# Designing a minibinder for ribosome-binding factor A

The target, bacterial ribosome-binding factor A: MKERKKYEIIKVLSEILEKFNIFENVVFTLVDVKLPKKGGYLKVFLSIFPESKAKQLISFFQKNEKSIRKELKENVYLRHLPAKIVFYQSFEFKEAEKVYRLLNKIKLGEK

The starting binder, 77 residues long: SREEIREINREMARLLENKEAGRVDEEKLRQTANRIMRVVRDPAYMKIFAIFAEGFAEVFGNEDFAELHRYLKRRLQ

Structure prediction before any mutation:
Amino acid sequence: MKERKKYEIIKVLSEILEKFNIFENVVFTLVDVKLPKKGGYLKVFLSIFPESKAKQLISFFQKNEKSIRKELKENVYLRHLPAKIVFYQSFEFKEAEKVYRLLNKIKLGEK
Amino acid sequence: SREEIREINREMARLLENKEAGRVDEEKLRQTANRIMRVVRDPAYMKIFAIFAEGFAEVFGNEDFAELHRYLKRRLQ
Repeated sequence: MKERKKYEIIKVLSEILEKFNIFENVVFTLVDVKLPKKGGYLKVFLSIFPESKAKQLISFFQKNEKSIRKELKENVYLRHLPAKIVFYQSFEFKEAEKVYRLLNKIKLGEK
Repeated sequence: SREEIREINREMARLLENKEAGRVDEEKLRQTANRIMRVVRDPAYMKIFAIFAEGFAEVFGNEDFAELHRYLKRRLQ
């Protein structure tokens, strides 16, 4: 079933991406995936904290897409392996970004 | 739940805003640290709150958030 396969992919891919994430104190959560039709792209949507590091993490995952896709294939049955994984940013940590900004403001003011 | 996480983040922002205004509520700091400890289970949010707990401990000189930071680091291992 598409919904159960989507959940399985999210679970497994989250674990894989956590292993690939070399950036200390950069946090992500996998919000959604869009399954491709035959020969299409697997679209992966990430919320990333802090926002200032989002482009760096996205770029790193995209650079390593082939290795990530290979590991996904080894851990999830896919009728058709996607031609590519493409990573997109989603924005879920708005309230946390405010806390982070205020903390940084106060720390800078104290120095 | 995600809504409860958002409520906690709003409270933390309020605590920081009050500190900028010269107001510190130590009981609310303790209550918030305890609420985070009870509520947060998602590893992504635990990582975010570990960053915040370290910051709160430093900014407020607060032992409850220092303990929260140590607790979250242990759970993430």

The site centres on a target helix that presents A96, V99, Y100, L102, L103 and I106, edged by the charges of E95, K98, K105 and K107. Beside it lie the target's F93, in a loop, and V27, T29 and F49, on strands. The binder lays its helix 1 along the target helix, while its helix 3 spans that helix and the strands.

All structures and outcomes here are computed, with no measured affinity behind them. Each candidate adds mutations to the parent, the best binder so far, and is compared with it.

1. N9L with I51R leaves predicted affinity about the same. On helix 1, leucine keeps the asparagine's contacts with target E95 and A96 and also reaches V99. On helix 3, where I51 only grazed the target, arginine rests on target F49 and hydrogen-bonds to the backbone of N25. These additions bring no net gain, and the parent stays.

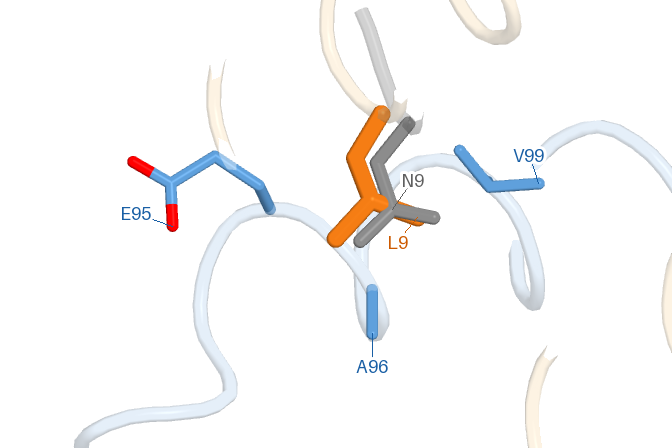
N9L beside target E95, A96 and V99, with the old side chain gray, the new one orange and the target's residues blue. In every panel, a dashed line is a polar contact in that particular model; the text counts only contacts that most of the models share.

2. With N9K and I51Y, the modelled interface deteriorates sharply. Lysine meets the same target residues as asparagine, forming no salt bridge with E95. Tyrosine leans on target Y100, while binder F52 loses target F49, so the extra ring may be crowding its neighbour.

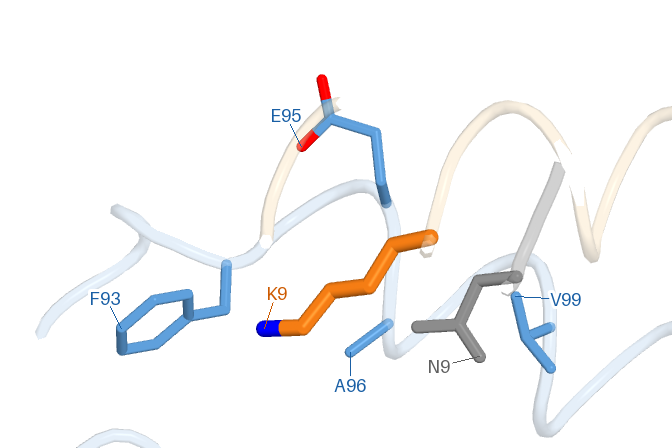
N9K with target F93, E95, A96 and V99.

3. R10M and L16I perform on a par with the parent in silico. Methionine gives up the salt bridge to target E95, but binder R6 forms one instead, perhaps compensating. Isoleucine lets go of target V99 while holding L102, L103 and I106.

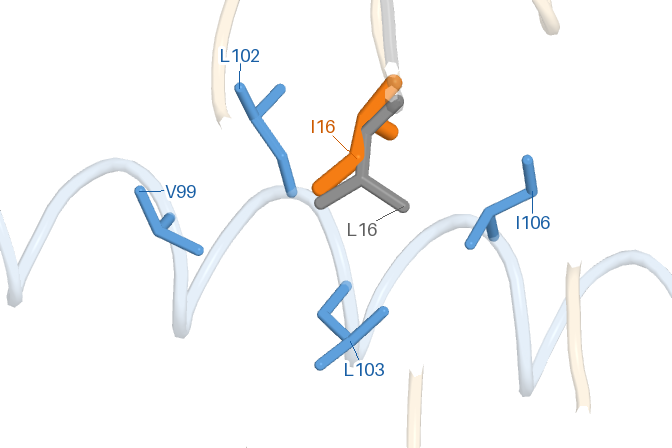
L16I with target V99, L102, L103 and I106.

4. E20L plus F52L is expected to enhance affinity, and this candidate becomes the parent. At the end of helix 1, L20 sacrifices a salt bridge with target K105 but still lies against K105 and I106, a plausible home for a nonpolar group. L52 keeps target A96, V99 and Y100 and releases F49. Binder I51 now settles onto target F49 and Y100, possibly using room the ring vacated.

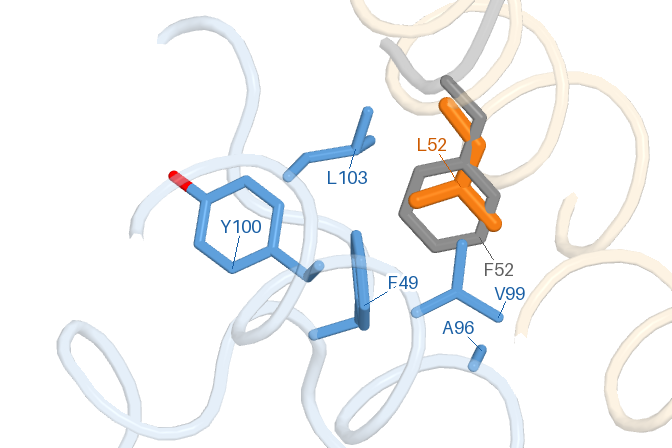
F52L with target F49, A96, V99, Y100 and L103.

5. Predicted affinity decreases with R10T and K47V. Both remove salt bridges, from binder R10 to target E95 and from binder K47 to target E18, though valine still touches target V27. Since R10 was replaced harmlessly in candidate 3, the lysine may be the costlier loss.

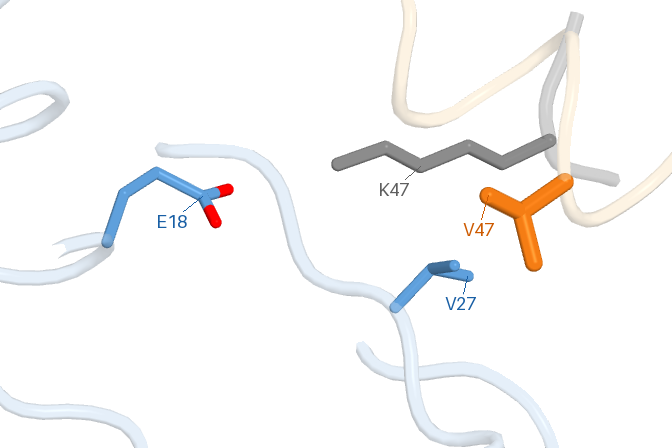
K47V with target E18 and V27.

6. The I51V and L52A candidate underperforms badly in silico. Valine trades target F49 for V27, and alanine only brushes V99 and Y100, which leucine covered. Shrinking both neighbours probably leaves the hydrophobic centre underfilled.

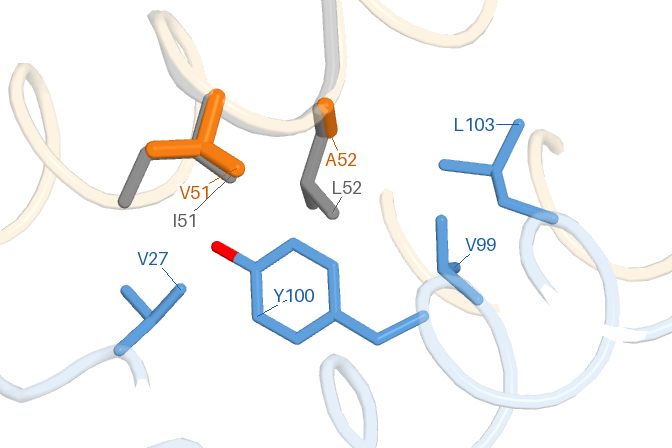
L52A and I51V with target V27, V99, Y100 and L103, the old binder laid onto the new pose.

7. Pairing N9L with P43R increases predicted affinity, and both are carried forward. Leucine again extends the contact from target E95 and A96 to V99, although binder R2 loses its salt bridge with target E92. Neither residue at 43, on helix 3, steadily touches the target. Better hydrophobic coverage may help, but the credit cannot be divided.

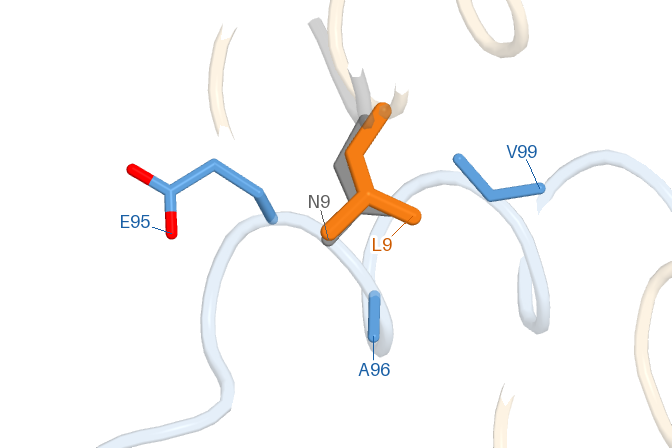
N9L with target E95, A96 and V99.

8. I51V with E58K is expected to reduce affinity. Valine retains the isoleucine's partners, target N25, F49 and Y100. The clearer change is at 58, where glutamate paired with target K107 and lysine finds no lasting partner. Reversing that charge is the likelier cause.

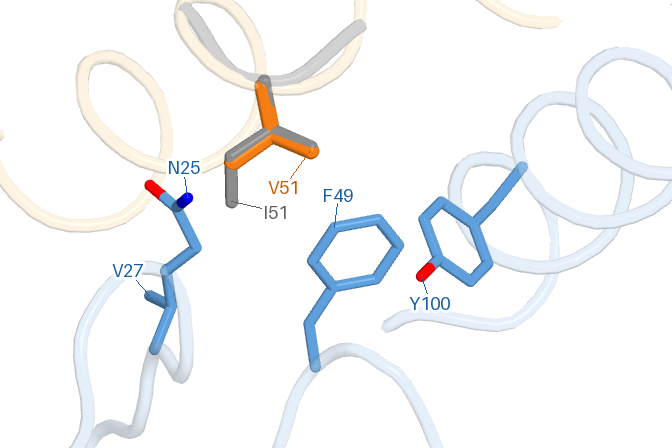
I51V with target N25, V27, F49 and Y100.

9. The modelled interface deteriorates with L9V and I48L. The shorter valine falls out of reach of target V99. Leucine at 48 keeps target F49 and F93 but exchanges V27 for A96. Both mutations preserve hydrophobicity, which suggests that length or branching matters too.

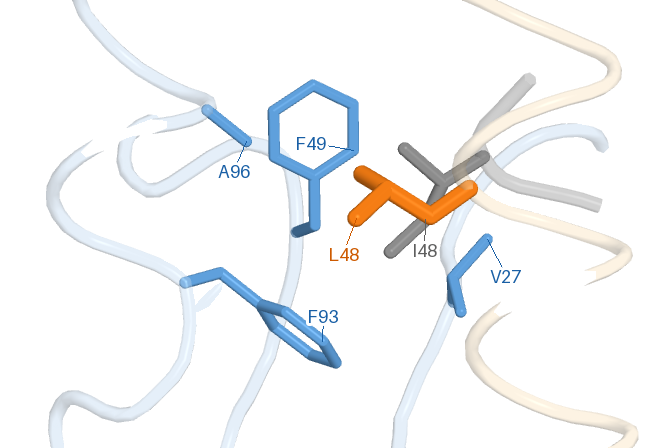
I48L with target V27, F49, F93 and A96.

10. A13D and I48D cause a large drop in predicted affinity. On helix 1, D13 adds a salt bridge to its contact with target K98. D48 abandons target V27, F49 and F93 for F91 and E92, hydrogen-bonding to the latter's backbone, and binder K47 loses its bridge to target E18. Putting a charge in a hydrophobic patch probably costs more than the new polar bonds repay.

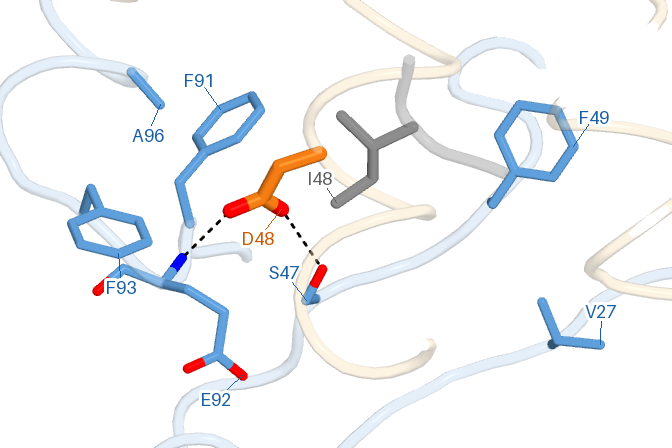
I48D with target V27, F49, F91, E92 and F93.

11. M37R with A44V outperforms the parent in silico and replaces it. Position 37, on helix 2, has no persistent target contact before or after. A44 merely skimmed target V27 and F28, whereas valine sits against T29 and F93. Filling this edge of the patch is a plausible explanation, though an indirect contribution from R37 remains possible.

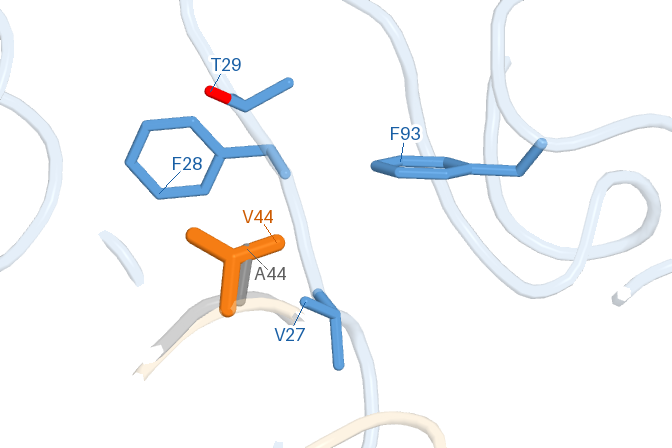
A44V with target V27, F28, T29 and F93.

12. Introducing L16W and F56Q lowers predicted affinity. Tryptophan keeps target V99, L102 and L103 but loses I106, and binder L9 slips off V99. Glutamine scarcely reaches target L103, where phenylalanine rested. This aliphatic surface may be a poor match for the bulky indole, the polar amide or both.

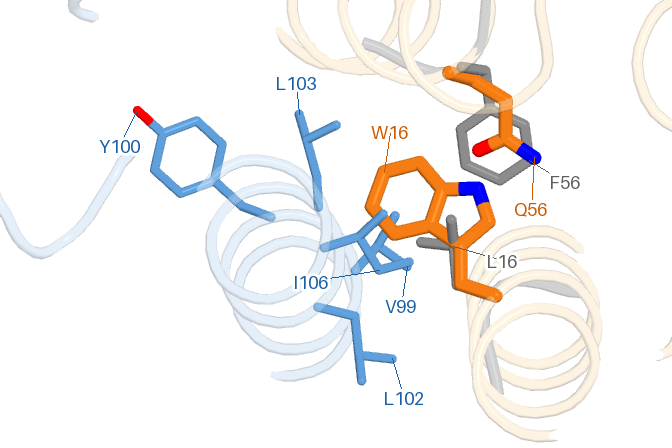
L16W and F56Q with target V99, L102, L103 and I106.

13. G55Q and R70L leave the modelled interface about as good as before. Glutamine meets target L103, which glycine hardly touched, but binder I51 loses target Y100 and binder L52 loses A96, perhaps cancelling the gain. Position 70, on helix 4, stays clear of the target.

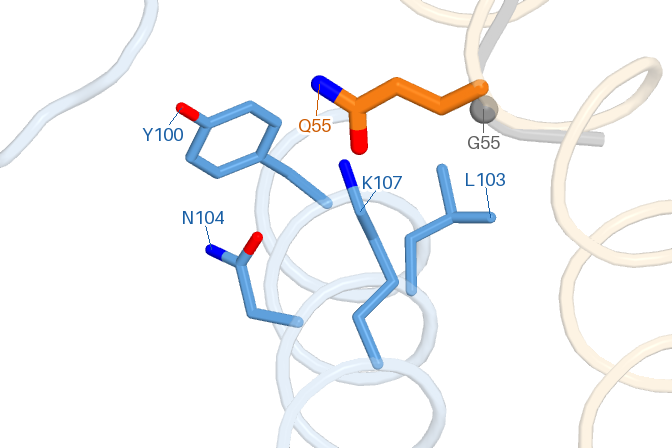
G55Q with target Y100, L103, N104 and K107.

14. No real change in affinity is expected from K19L and Y45W. Leucine takes over the lysine's contact with target I106, and tryptophan the tyrosine's with target F93. Neither finds a new partner, so added hydrophobicity seems to buy little here.

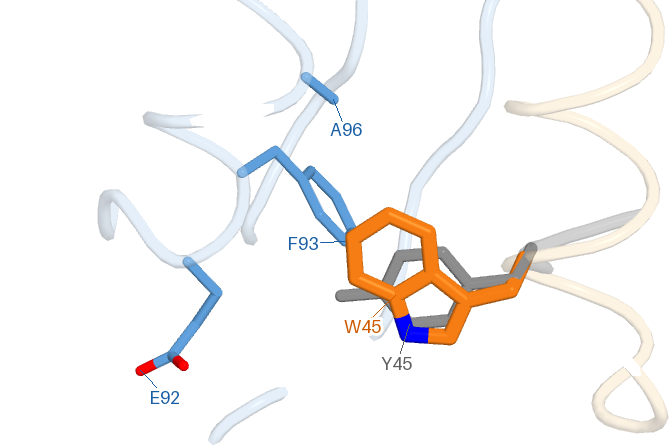
Y45W with target E92, F93 and A96.

15. The combination of L16I and F56M roughly matches the parent in silico. Isoleucine keeps target V99, L102, L103 and I106, and methionine stays on L103. Compared with candidate 12, this suggests that 16 accepts a similar-sized aliphatic residue and that 56 need not be aromatic.

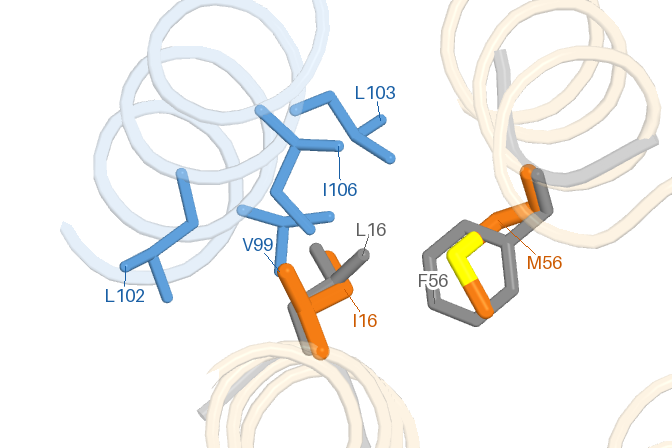
L16I and F56M with target V99, L102, L103 and I106.

16. Predicted affinity holds steady with R10Q and K19R. Glutamine drops the salt bridge to target E95, while R19 stays on target I106 and adds a bridge to E110. The changes may offset each other, or both bridges may be worth little.

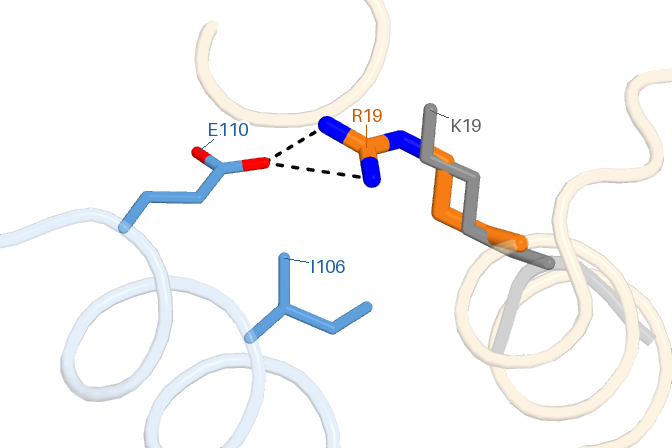
K19R with target I106 and E110.

17. L52F with G55E underperforms in silico. The restored ring adds target L103 to the leucine's partners, and E55 gains a firmer contact with L103 and a salt bridge to K107. However, binder L9 and M12 lose target V99, and binder I51 loses F49. The larger side chains appear to gain at their neighbours' expense.

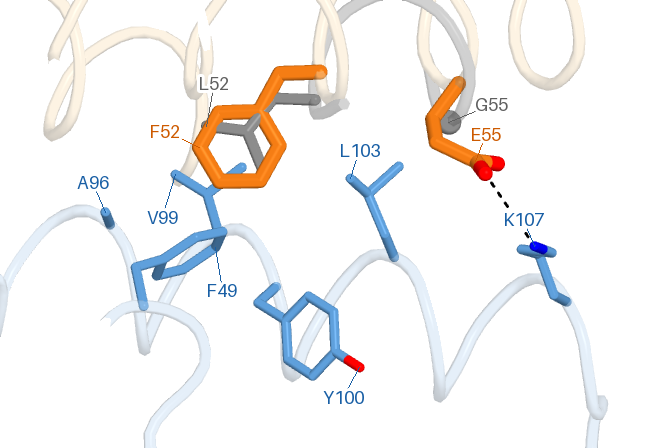
L52F and G55E with target F49, A96, V99, Y100, L103 and K107.

18. R10K and L52F are expected to reduce affinity greatly. Lysine touches target E95 without the arginine's salt bridge, which binder R6 supplies instead. F52 again reaches target L103, while binder I51 loses both F49 and Y100. Together with candidates 4 and 17, this points to crowding by phenylalanine, although position 52 never changes alone.

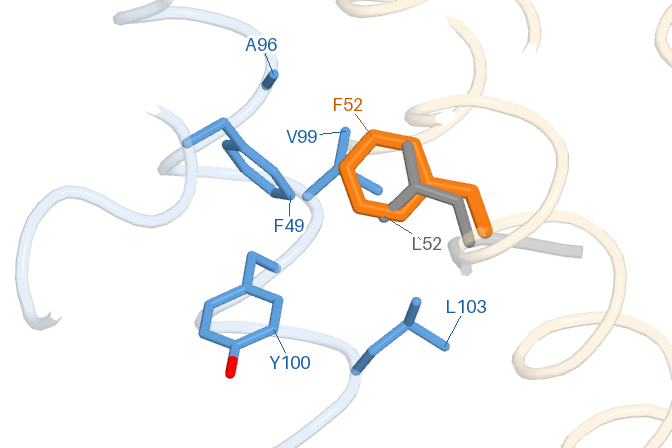
L52F with target F49, A96, V99, Y100 and L103.

19. With R6E and L16I, predicted affinity is essentially unchanged, and the parent stays. On helix 1, glutamate lies against target E95 as arginine did, apparently tolerating the like charge. Isoleucine again preserves the leucine's contacts with target V99, L102, L103 and I106.

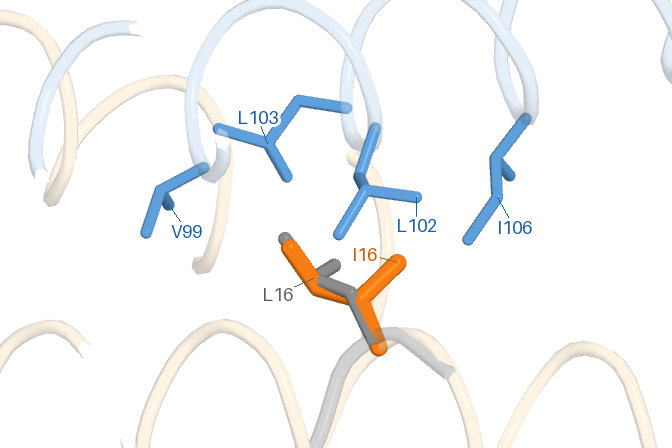
L16I with target V99, L102, L103 and I106.

The best design is candidate 11, which carries N9L, E20L, M37R, P43R, A44V and F52L. It far outperforms the starting binder in silico, and its interface is predicted with confidence.

Its sequence: SREEIREILREMARLLENKLAGRVDEEKLRQTANRIRRVVRDRVYMKIFAILAEGFAEVFGNEDFAELHRYLKRRLQ

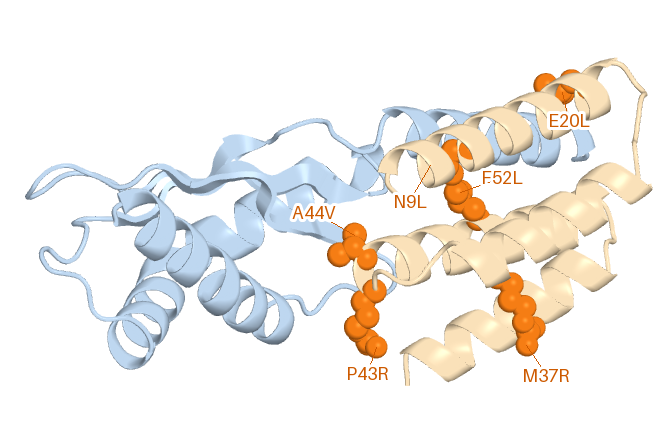
The final complex, target pale blue and binder pale orange, with side chains that differ from the start as orange spheres.

For this target, the predictions favor well-fitted aliphatic side chains over sheer bulk. On binder helix 1, that means leucine at 9 to reach target V99, leucine or isoleucine at 16 for L102, L103 and I106, and leucine at 20 beside I106. On helix 3, it means valine at 44 against target T29 and F93, isoleucine at 48 on V27, F49 and F93, and I51 with L52 sharing F49 and Y100. Phenylalanine or methionine at 56 covers target L103.

Around this core, the predictions favor keeping binder K47 opposite target E18 and binder E58 opposite target K107, while binder positions 6, 10, 19 and 45 look more permissive. They argue against a charge at 48, shortening 9, 51 or 52, large rings at 16, 51 or 52, and glutamine at 56. Because mutations come in pairs, each preference is an inference, but a recurring pattern is that a new contact brings no predicted gain when neighbouring residues lose their hold on the hydrophobic core.